The starting design is a 69-residue minibinder that lays two helices against its target, a Knr4/Smi1-like domain-containing protein from Pseudomonadota.

Target sequence: MESAKILQNILPCFRIDSHKGAASQEDIRLLENFSGIQVPEDYLDLVQVMTEVEILVNSKNYVRIWGPLRCIEMNEAYQIQKYISNSLAIGDDEGGKALIPITGKQGYGLYITGFGDLDADSAEFIAPTLHSFFVDGVGVNTV

Starting binder: DEEDRRRLRRILFRMEKALEMIEAALRNPKLSPEEKLRRIMPAMREYAELAREAAEARARIARKARRRR

This is the structural model for those sequences.
């Protein structure tokens, strides 16, 4: 599975400080039904191993990768899909910004954007995929 | 011991961030009362969960300190 490859190949600049257990298949189905889009495969692979993952990046800043139920809760709370069509926030930076795979100014990829001003055009590009972020280190200085 | 204290500091930091998110929602003039409540509820739930985790971490630290005596 690709999720095993992220965790097996994650760069040392990422330190996992906390996580919860794997998402159930039912929880994943609930998320897929909620989102109405194809959820990124690398996200799904990761959450089948661990959820609510707290990751220190470059010994500086934290990011969190939400499990499916937390995704539903947060996307509903902030009405992410209302402001950005065909999207799904999958985590945050613990500083008021969502991690969100969308099509922005640099094309499709993983972006970061403020919960207070959800806008695909102002979102900052991180990496082409969650895999490239964790395994190849693309965009680590952006977060 | 040091690991437990580091985790406790991390939990307290996250509690502070949850409160900041609540304050940001309350101060945002573009949100209706319903939208404010929608954002605040998960932040309050997270705060409560973190408060329980902090209490457990403090208890663990205290228990380990007693055993080393």
């Amino acid at each position: 599975m690709e999720s095993a490859k992220i965790l097996q190949n994650i760069l040392p600049c990422f330190r996992i400080d906390s996580h919860k257990g794997a998402a159930s298949q039912e929880d994943i189905r609930l998320l897929e039904n909620f989102s109405g889009i194809q959820v990124p495969e690398d996200y799904l692979d990761l959450v089948q191993v661990m959820t609510e993952v707290e990751i220190l990046v470059n010994s500086k800043n934290y990011v969190r990768i939400w499990g499916p139920l937390r995704c539903i809760e947060m996307n509903e709370a902030y009405q992410i899909q209302k402001y950005i069509s065909n999207s799904l926030a999958i985590g945050d930076d613990e500083g008021g910004k969502a991690l969100i795979p969308i099509t922005g100014k640099q094309g499709y990829g993983l972006y970061i954007t403020g919960f207070g001003d959800l806008d695909a055009d102002s979102a900052e590009f991180i990496a082409p995929t969650l895999h490239s972020f964790f395994v190849d280190g693309v965009g680590v200085n952006t977060v | 011991d040091e690991e437990d204290r580091r985790r406790l500091r991390r939990i307290l930091f996250r509690m502070e961030k949850a409160l900041e998110m609540i304050e940001a929602a309350l101060r945002n003039p573009k949100l209706s009362p319903e939208e404010k409540l929608r954002r605040i509820m998960p932040a309050m739930r997270e705060y409560a969960e973190l408060a329980r985790e902090a209490a457990e971490a403090r208890a663990r630290i205290a228990r380990k300190a007693r055993r080393r005596r």

On the binder's first helix, R7, R10 and R14 face an acidic patch formed by target E54 and E94, while M21 rests on target Y78. The second helix covers target A77 and Y78 and forms salt bridges with target K20, R64, R70 and E73. Each trial alters the working design, meaning the best so far. All structures and outcomes here are computed predictions, untested by experiment.

Q: Binder R10 forms salt bridges with target E54 and E94 and leans on Y62, while binder R38 touches target A77 and hydrogen-bonds to Q79. What do R10H and R38G do together?

A: Predicted affinity falls sharply, and the variant cannot be placed reliably on the target. Removing an interface arginine from each helix may loosen both, but their separate costs are unknown.

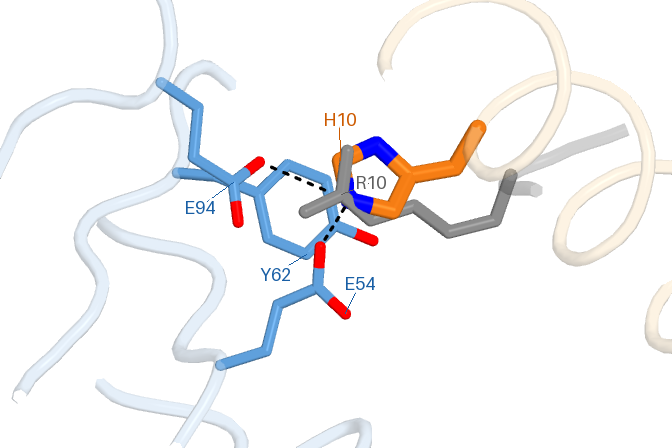
R10H near target E54, Y62 and E94, with the old side chain gray, the new one orange and target residues blue. Throughout, dashed lines are the polar contacts of just the one model drawn; the text counts only contacts that most of the models share.

Q: What if R10H comes alone, changing only the arginine that bridges target E54 and E94?

A: It underperforms in silico, again with an uncertain binding position. Histidine is shorter and mostly neutral, so the interface as it stands probably relies on arginine's reach or charge.

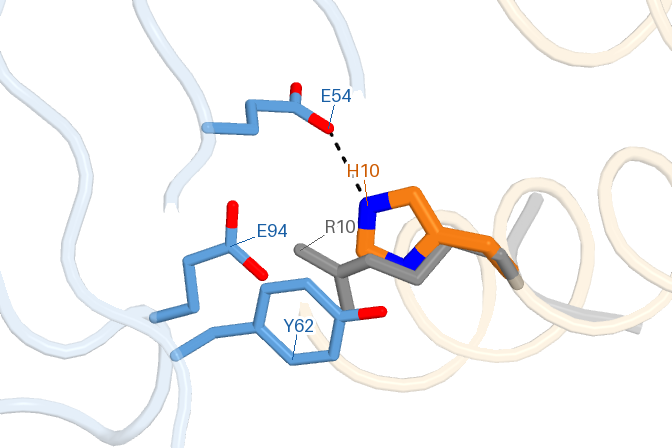
R10H beside target E54, Y62 and E94.

Q: Binder R7 pairs with target E54, and binder E35 grazes target Q79 and K82. How does R7Q with E35R fare?

A: The pair is predicted to weaken binding greatly, and no dependable pose emerges. Lost attraction to target E54 and new repulsion from target K82 are both plausible causes.

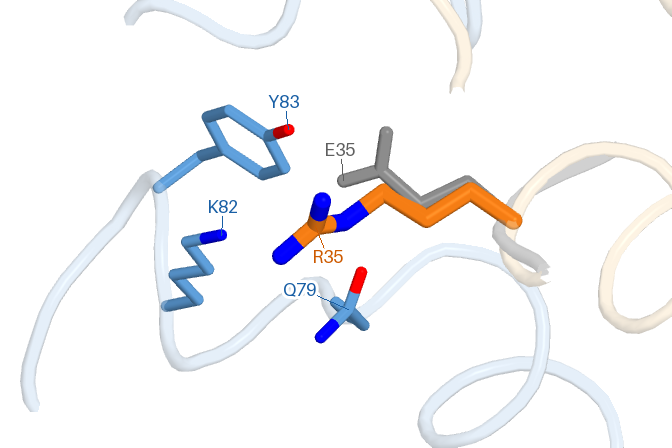
E35R, overlaid on the earlier design's pose, with target Q79, K82 and Y83.

Q: Binder P42, within the second helix, sits against target E73 and A77. What follows from P42V?

A: Predicted affinity rises, and this becomes the working design. Valine keeps both contacts and adds target M74. Elsewhere, binder R14 settles against target E94 and binder E49 pairs with target R70, although binder R7 loses its salt bridge. Valine probably covers this nonpolar spot better, and it restores the backbone hydrogen bond that proline denies a helix.

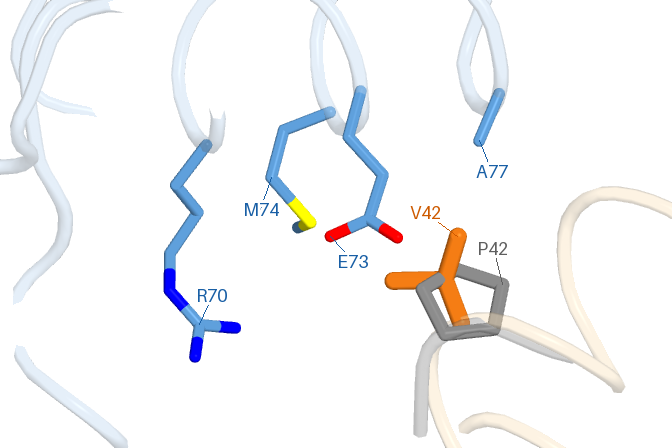
P42V among target R70, E73, M74 and A77.

Q: Binder R14 bridges target E54 and E94 but lies near the similarly charged target R64. What is the net effect of R14H?

A: It is computed to be highly unfavorable, leaving the binder's placement in doubt. The two salt bridges likely outweigh any repulsion.

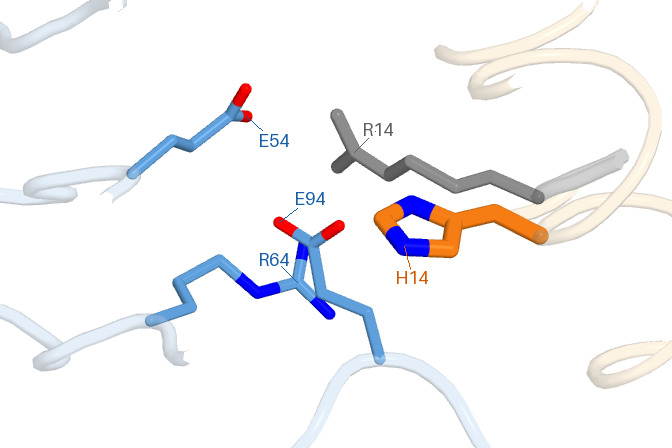
R14H with target E54, R64 and E94.

Q: Binder K17, on the first helix, lies against G95 in a target loop. How does K17Q compare?

A: It is predicted to weaken binding. Glutamine touches the same glycine, so the contacts do not explain the loss, though positive charge near target E94 may matter.

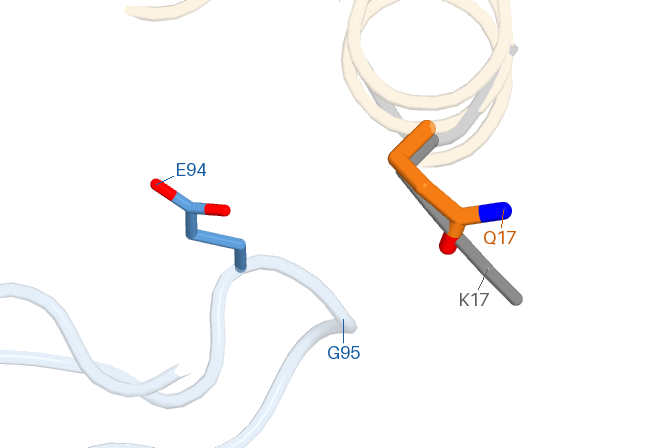
K17Q next to target E94 and G95.

Q: Neither E16 on the binder's first helix nor A43 on its second touches the target consistently. What comes of E16G with A43N?

A: The variant outperforms the working design by a wide margin in silico, and both replacements are kept. Binder N43 hydrogen-bonds to target Y78, while binder G16 makes no lasting contact and binder E49 loses its bridge to target R70. The new hydrogen bond is an appealing explanation, but removing a negative charge could also contribute.

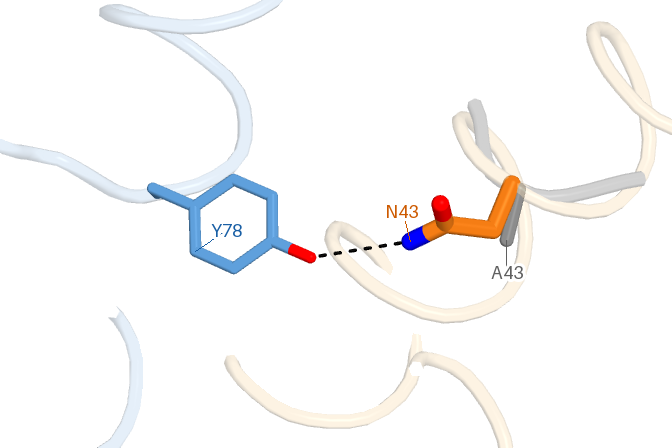
A43N and target Y78.

Q: Binder R38 now rests on target A77 and Q79. What does R38G do by itself?

A: It is predicted to be harmless but no better, so it is not kept. Glycine only brushes target A77, while binder E35 meets target Q79 and binder E49 regains target R70. These adjustments may offset the missing side chain.

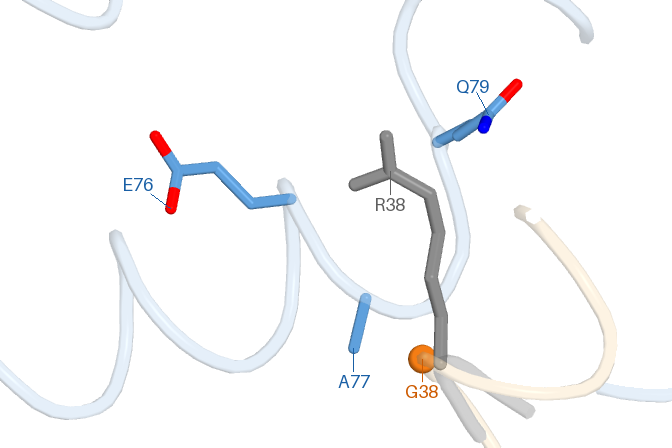
R38G near target E76, A77 and Q79.

Q: Binder R39 lies on target Y78 and hydrogen-bonds to the backbone of target F115, while binder E46 bridges target R64 and R70. What happens with R39G and E46F?

A: Predicted affinity falls steeply, with no trustworthy pose. Phenylalanine cannot balance two positive charges and glycine cannot cover a tyrosine ring, so either replacement could be responsible.

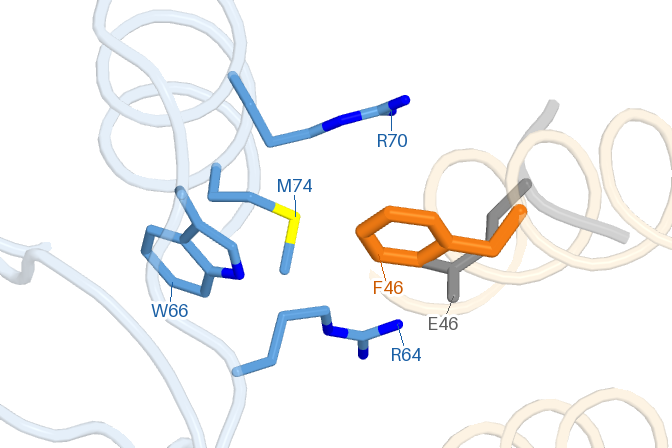
E46F among target R64, W66, R70 and M74.

Q: Binder R10 still joins target E54, E94 and Y62. How does R10N fare?

A: It is predicted to be very harmful. Asparagine keeps the contact with target Y62 but loses both salt bridges, and contacts shift along the second helix. This short, neutral side chain seems unable to engage the acidic pair.

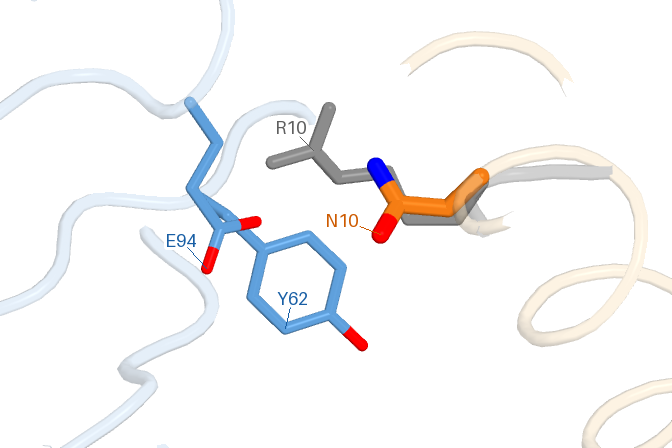
R10N with target Y62 and E94, the old binder overlaid on the new pose.

Q: Binder E35 hydrogen-bonds to target Y83, binder R39 meets target Y78 and F115, and binder R45 pairs with target E73. What results from E35H, R39F and R45L?

A: The combination underperforms badly in silico. Histidine keeps the bond to target Y83 and phenylalanine lies against target Y78 and F115, but leucine finds no steady partner. Binder M21 also loses contact with target Y78 and F115. That loss and the missing salt bridge may outweigh the new packing, though no single replacement can be blamed.

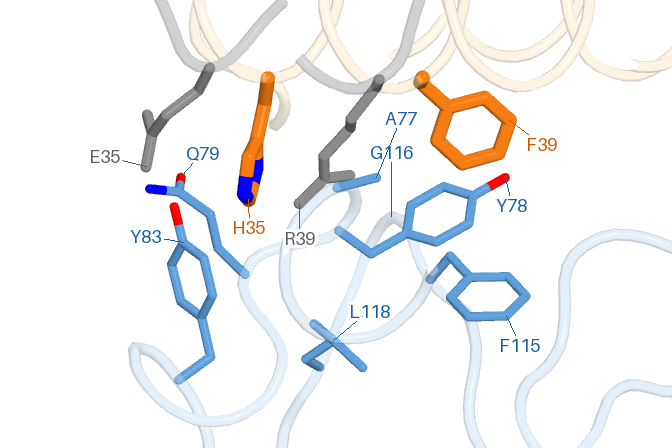
R39F and E35H with target A77, Y78, Q79, Y83, F115, G116 and L118.

Q: Binder R10 bridges target E54 and E94, binder R38 touches target A77 and Q79, and binder R39 meets target Y78 and F115. What about R10H, R38G and R39W together?

A: They are predicted to strengthen binding, and all three enter the working design. Tryptophan spreads across target Y78, F115 and G116, and binder V42 now reaches Y78 too. Histidine hydrogen-bonds to target E54 and E94 while staying against Y62, and glycine skims target A77. Since R10H alone was unfavorable and R38G neutral, the broad tryptophan ring is the likeliest contributor, perhaps steadying a pose in which histidine suffices. This trial does not isolate it, however.

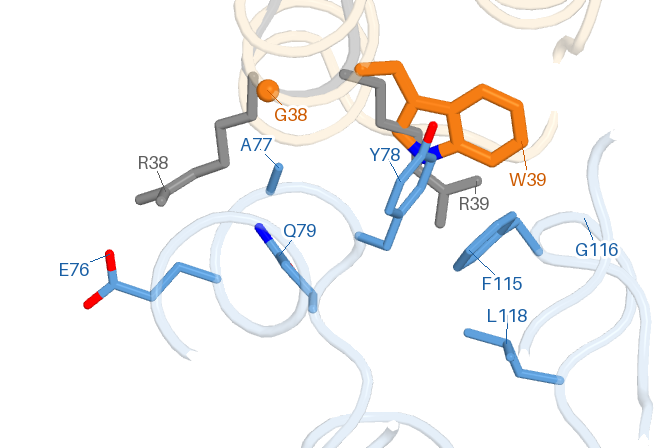
R39W and R38G with target E76, A77, Y78, Q79, F115, G116 and L118.

Q: In this working design, binder R7 pairs with target E54, while binder E35 touches target Q79, pairs with K82 and hydrogen-bonds to Y83. What do R7N and E35Q do?

A: They are computed to be strongly unfavorable. Asparagine has no stable contact, and glutamine holds only target Y83. Each neutral amide gives up a salt bridge, suggesting that charge matters at one or both sites.

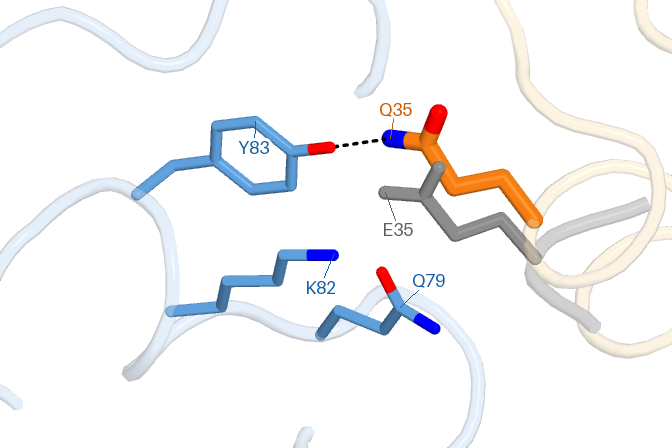
E35Q beside target Q79, K82 and Y83.

Q: Binder E46 bridges target R64 and R70, and binder E53, farther along the second helix, just reaches target K20. How does E46D with E53W compare?

A: Predicted affinity falls. Aspartate keeps both salt bridges and tryptophan finds no regular partner, so the contacts offer no clear cause. The shorter acid may pair less comfortably, or the large ring may be left exposed.

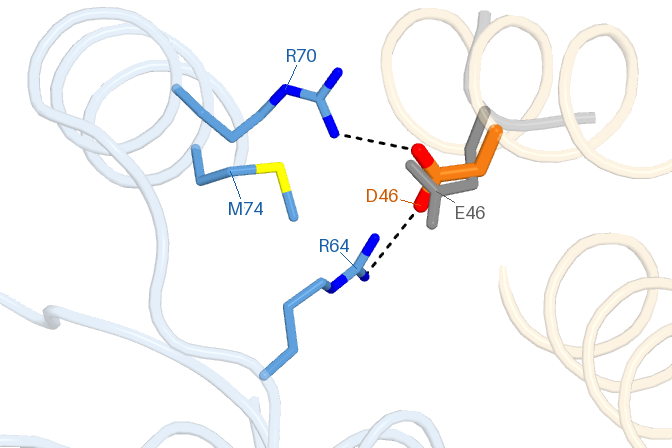
E46D near target R64, R70 and M74.

Q: Binder H10 hydrogen-bonds to target E54 and E94, binder G38 skims target A77, and binder N43 hydrogen-bonds to target Y78. What follows from H10R, G38A and N43A?

A: The set is predicted to be harmful. Arginine restores the salt bridges and binder A38 rests on target A77, but target Y78 loses both the hydrogen bond and its contact with binder V42. Binder M21 also leaves target F115. A looser hold on these aromatic residues may cost more than the salt bridges return.

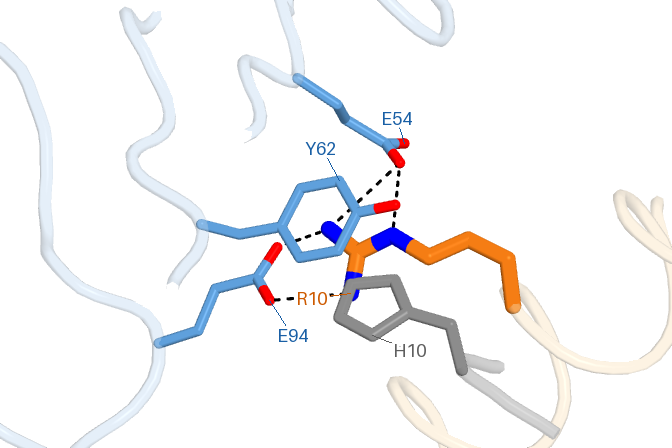
H10R with target E54, Y62 and E94.

Q: Binder E34 and G38 make only glancing contact with target Q79 and A77, respectively. What is the effect of E34N with G38V?

A: This variant underperforms greatly in silico. Asparagine makes no consistent contact, valine presses on target A77, and binder V42 again loses target Y78. Because flexible arginine and tiny glycine did about equally well at binder position 38, branching near the backbone may be the difficulty, although E34N could share the blame.

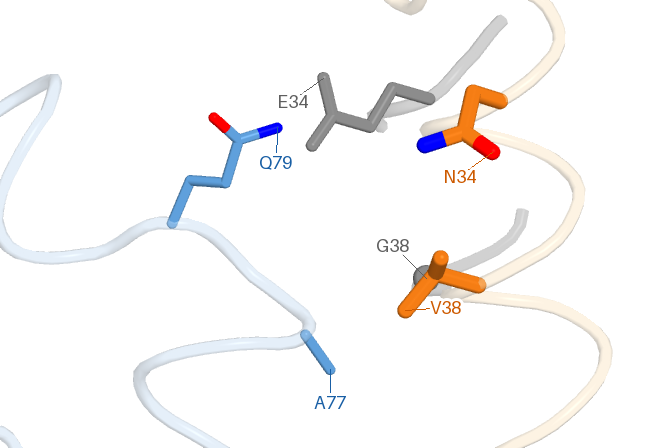
G38V and E34N beside target A77 and Q79.

Q: Binder W39 covers target Y78, F115 and G116, and binder N43 hydrogen-bonds to that same tyrosine. How do W39R and N43A fare?

A: They are predicted to weaken binding. Arginine touches target Y78 and bonds to the backbone of F115, but neither binder A43 nor V42 holds the tyrosine. This supports the idea that surrounding target Y78 helps, without separating the two replacements.

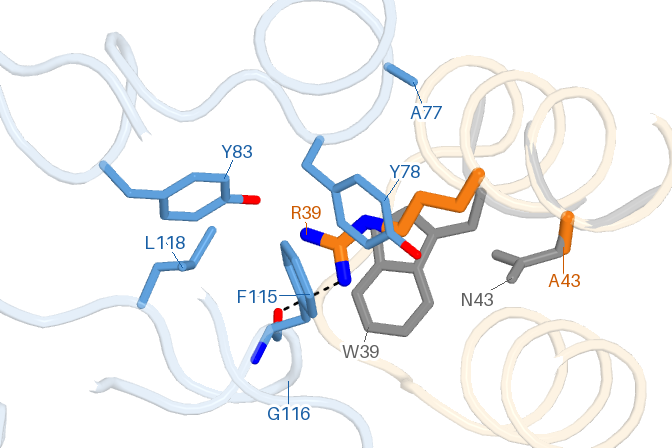
W39R and N43A with target A77, Y78, Y83, F115, G116 and L118.

The best design overall comes from the twelfth trial and carries R10H, E16G, R38G, R39W, P42V and A43N. It far outperforms the starting design in silico, and its interface is predicted with confidence.

Final binder: DEEDRRRLRHILFRMGKALEMIEAALRNPKLSPEEKLGWIMVNMREYAELAREAAEARARIARKARRRR

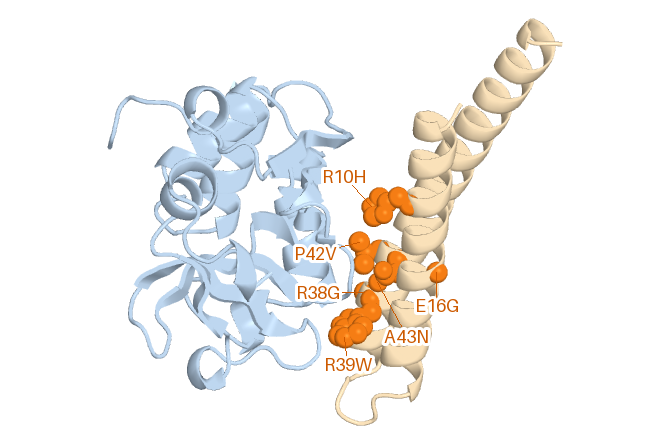
The whole final complex, with the target pale blue, the binder pale orange and side chains that differ from the start as orange spheres.

The predictions favor a binder that surrounds target Y78 and covers its nonpolar neighbors. Binder position 42 suits a compact hydrophobic valine against target M74 and A77, the only gain shown by a lone replacement. The best combination adds a broad aromatic ring at binder position 39 over target Y78, F115 and G116, a hydrogen-bonding asparagine at 43, and the original methionine at 21.

Around this center, the predictions favor complementary charges. Binder R7 and R14 face the acidic patch of target E54 and E94, and binder K17 is preferred to glutamine beside target G95. Binder position 10 needs to engage both acids, with arginine or, in the final setting, histidine. On the second helix, binder E35 pairs with target K82, binder R45 with target E73, binder E46 with target R64 and R70, and binder E49 with target R70.

The predictions disfavor neutralizing these charged pairs, placing asparagine at binder position 10, or giving up contacts with target Y78. Binder position 38 needs no side chain, and a branched one there is suspect. Several of these preferences rest on combined replacements, and a residue that fares poorly in one setting may be tolerated in another.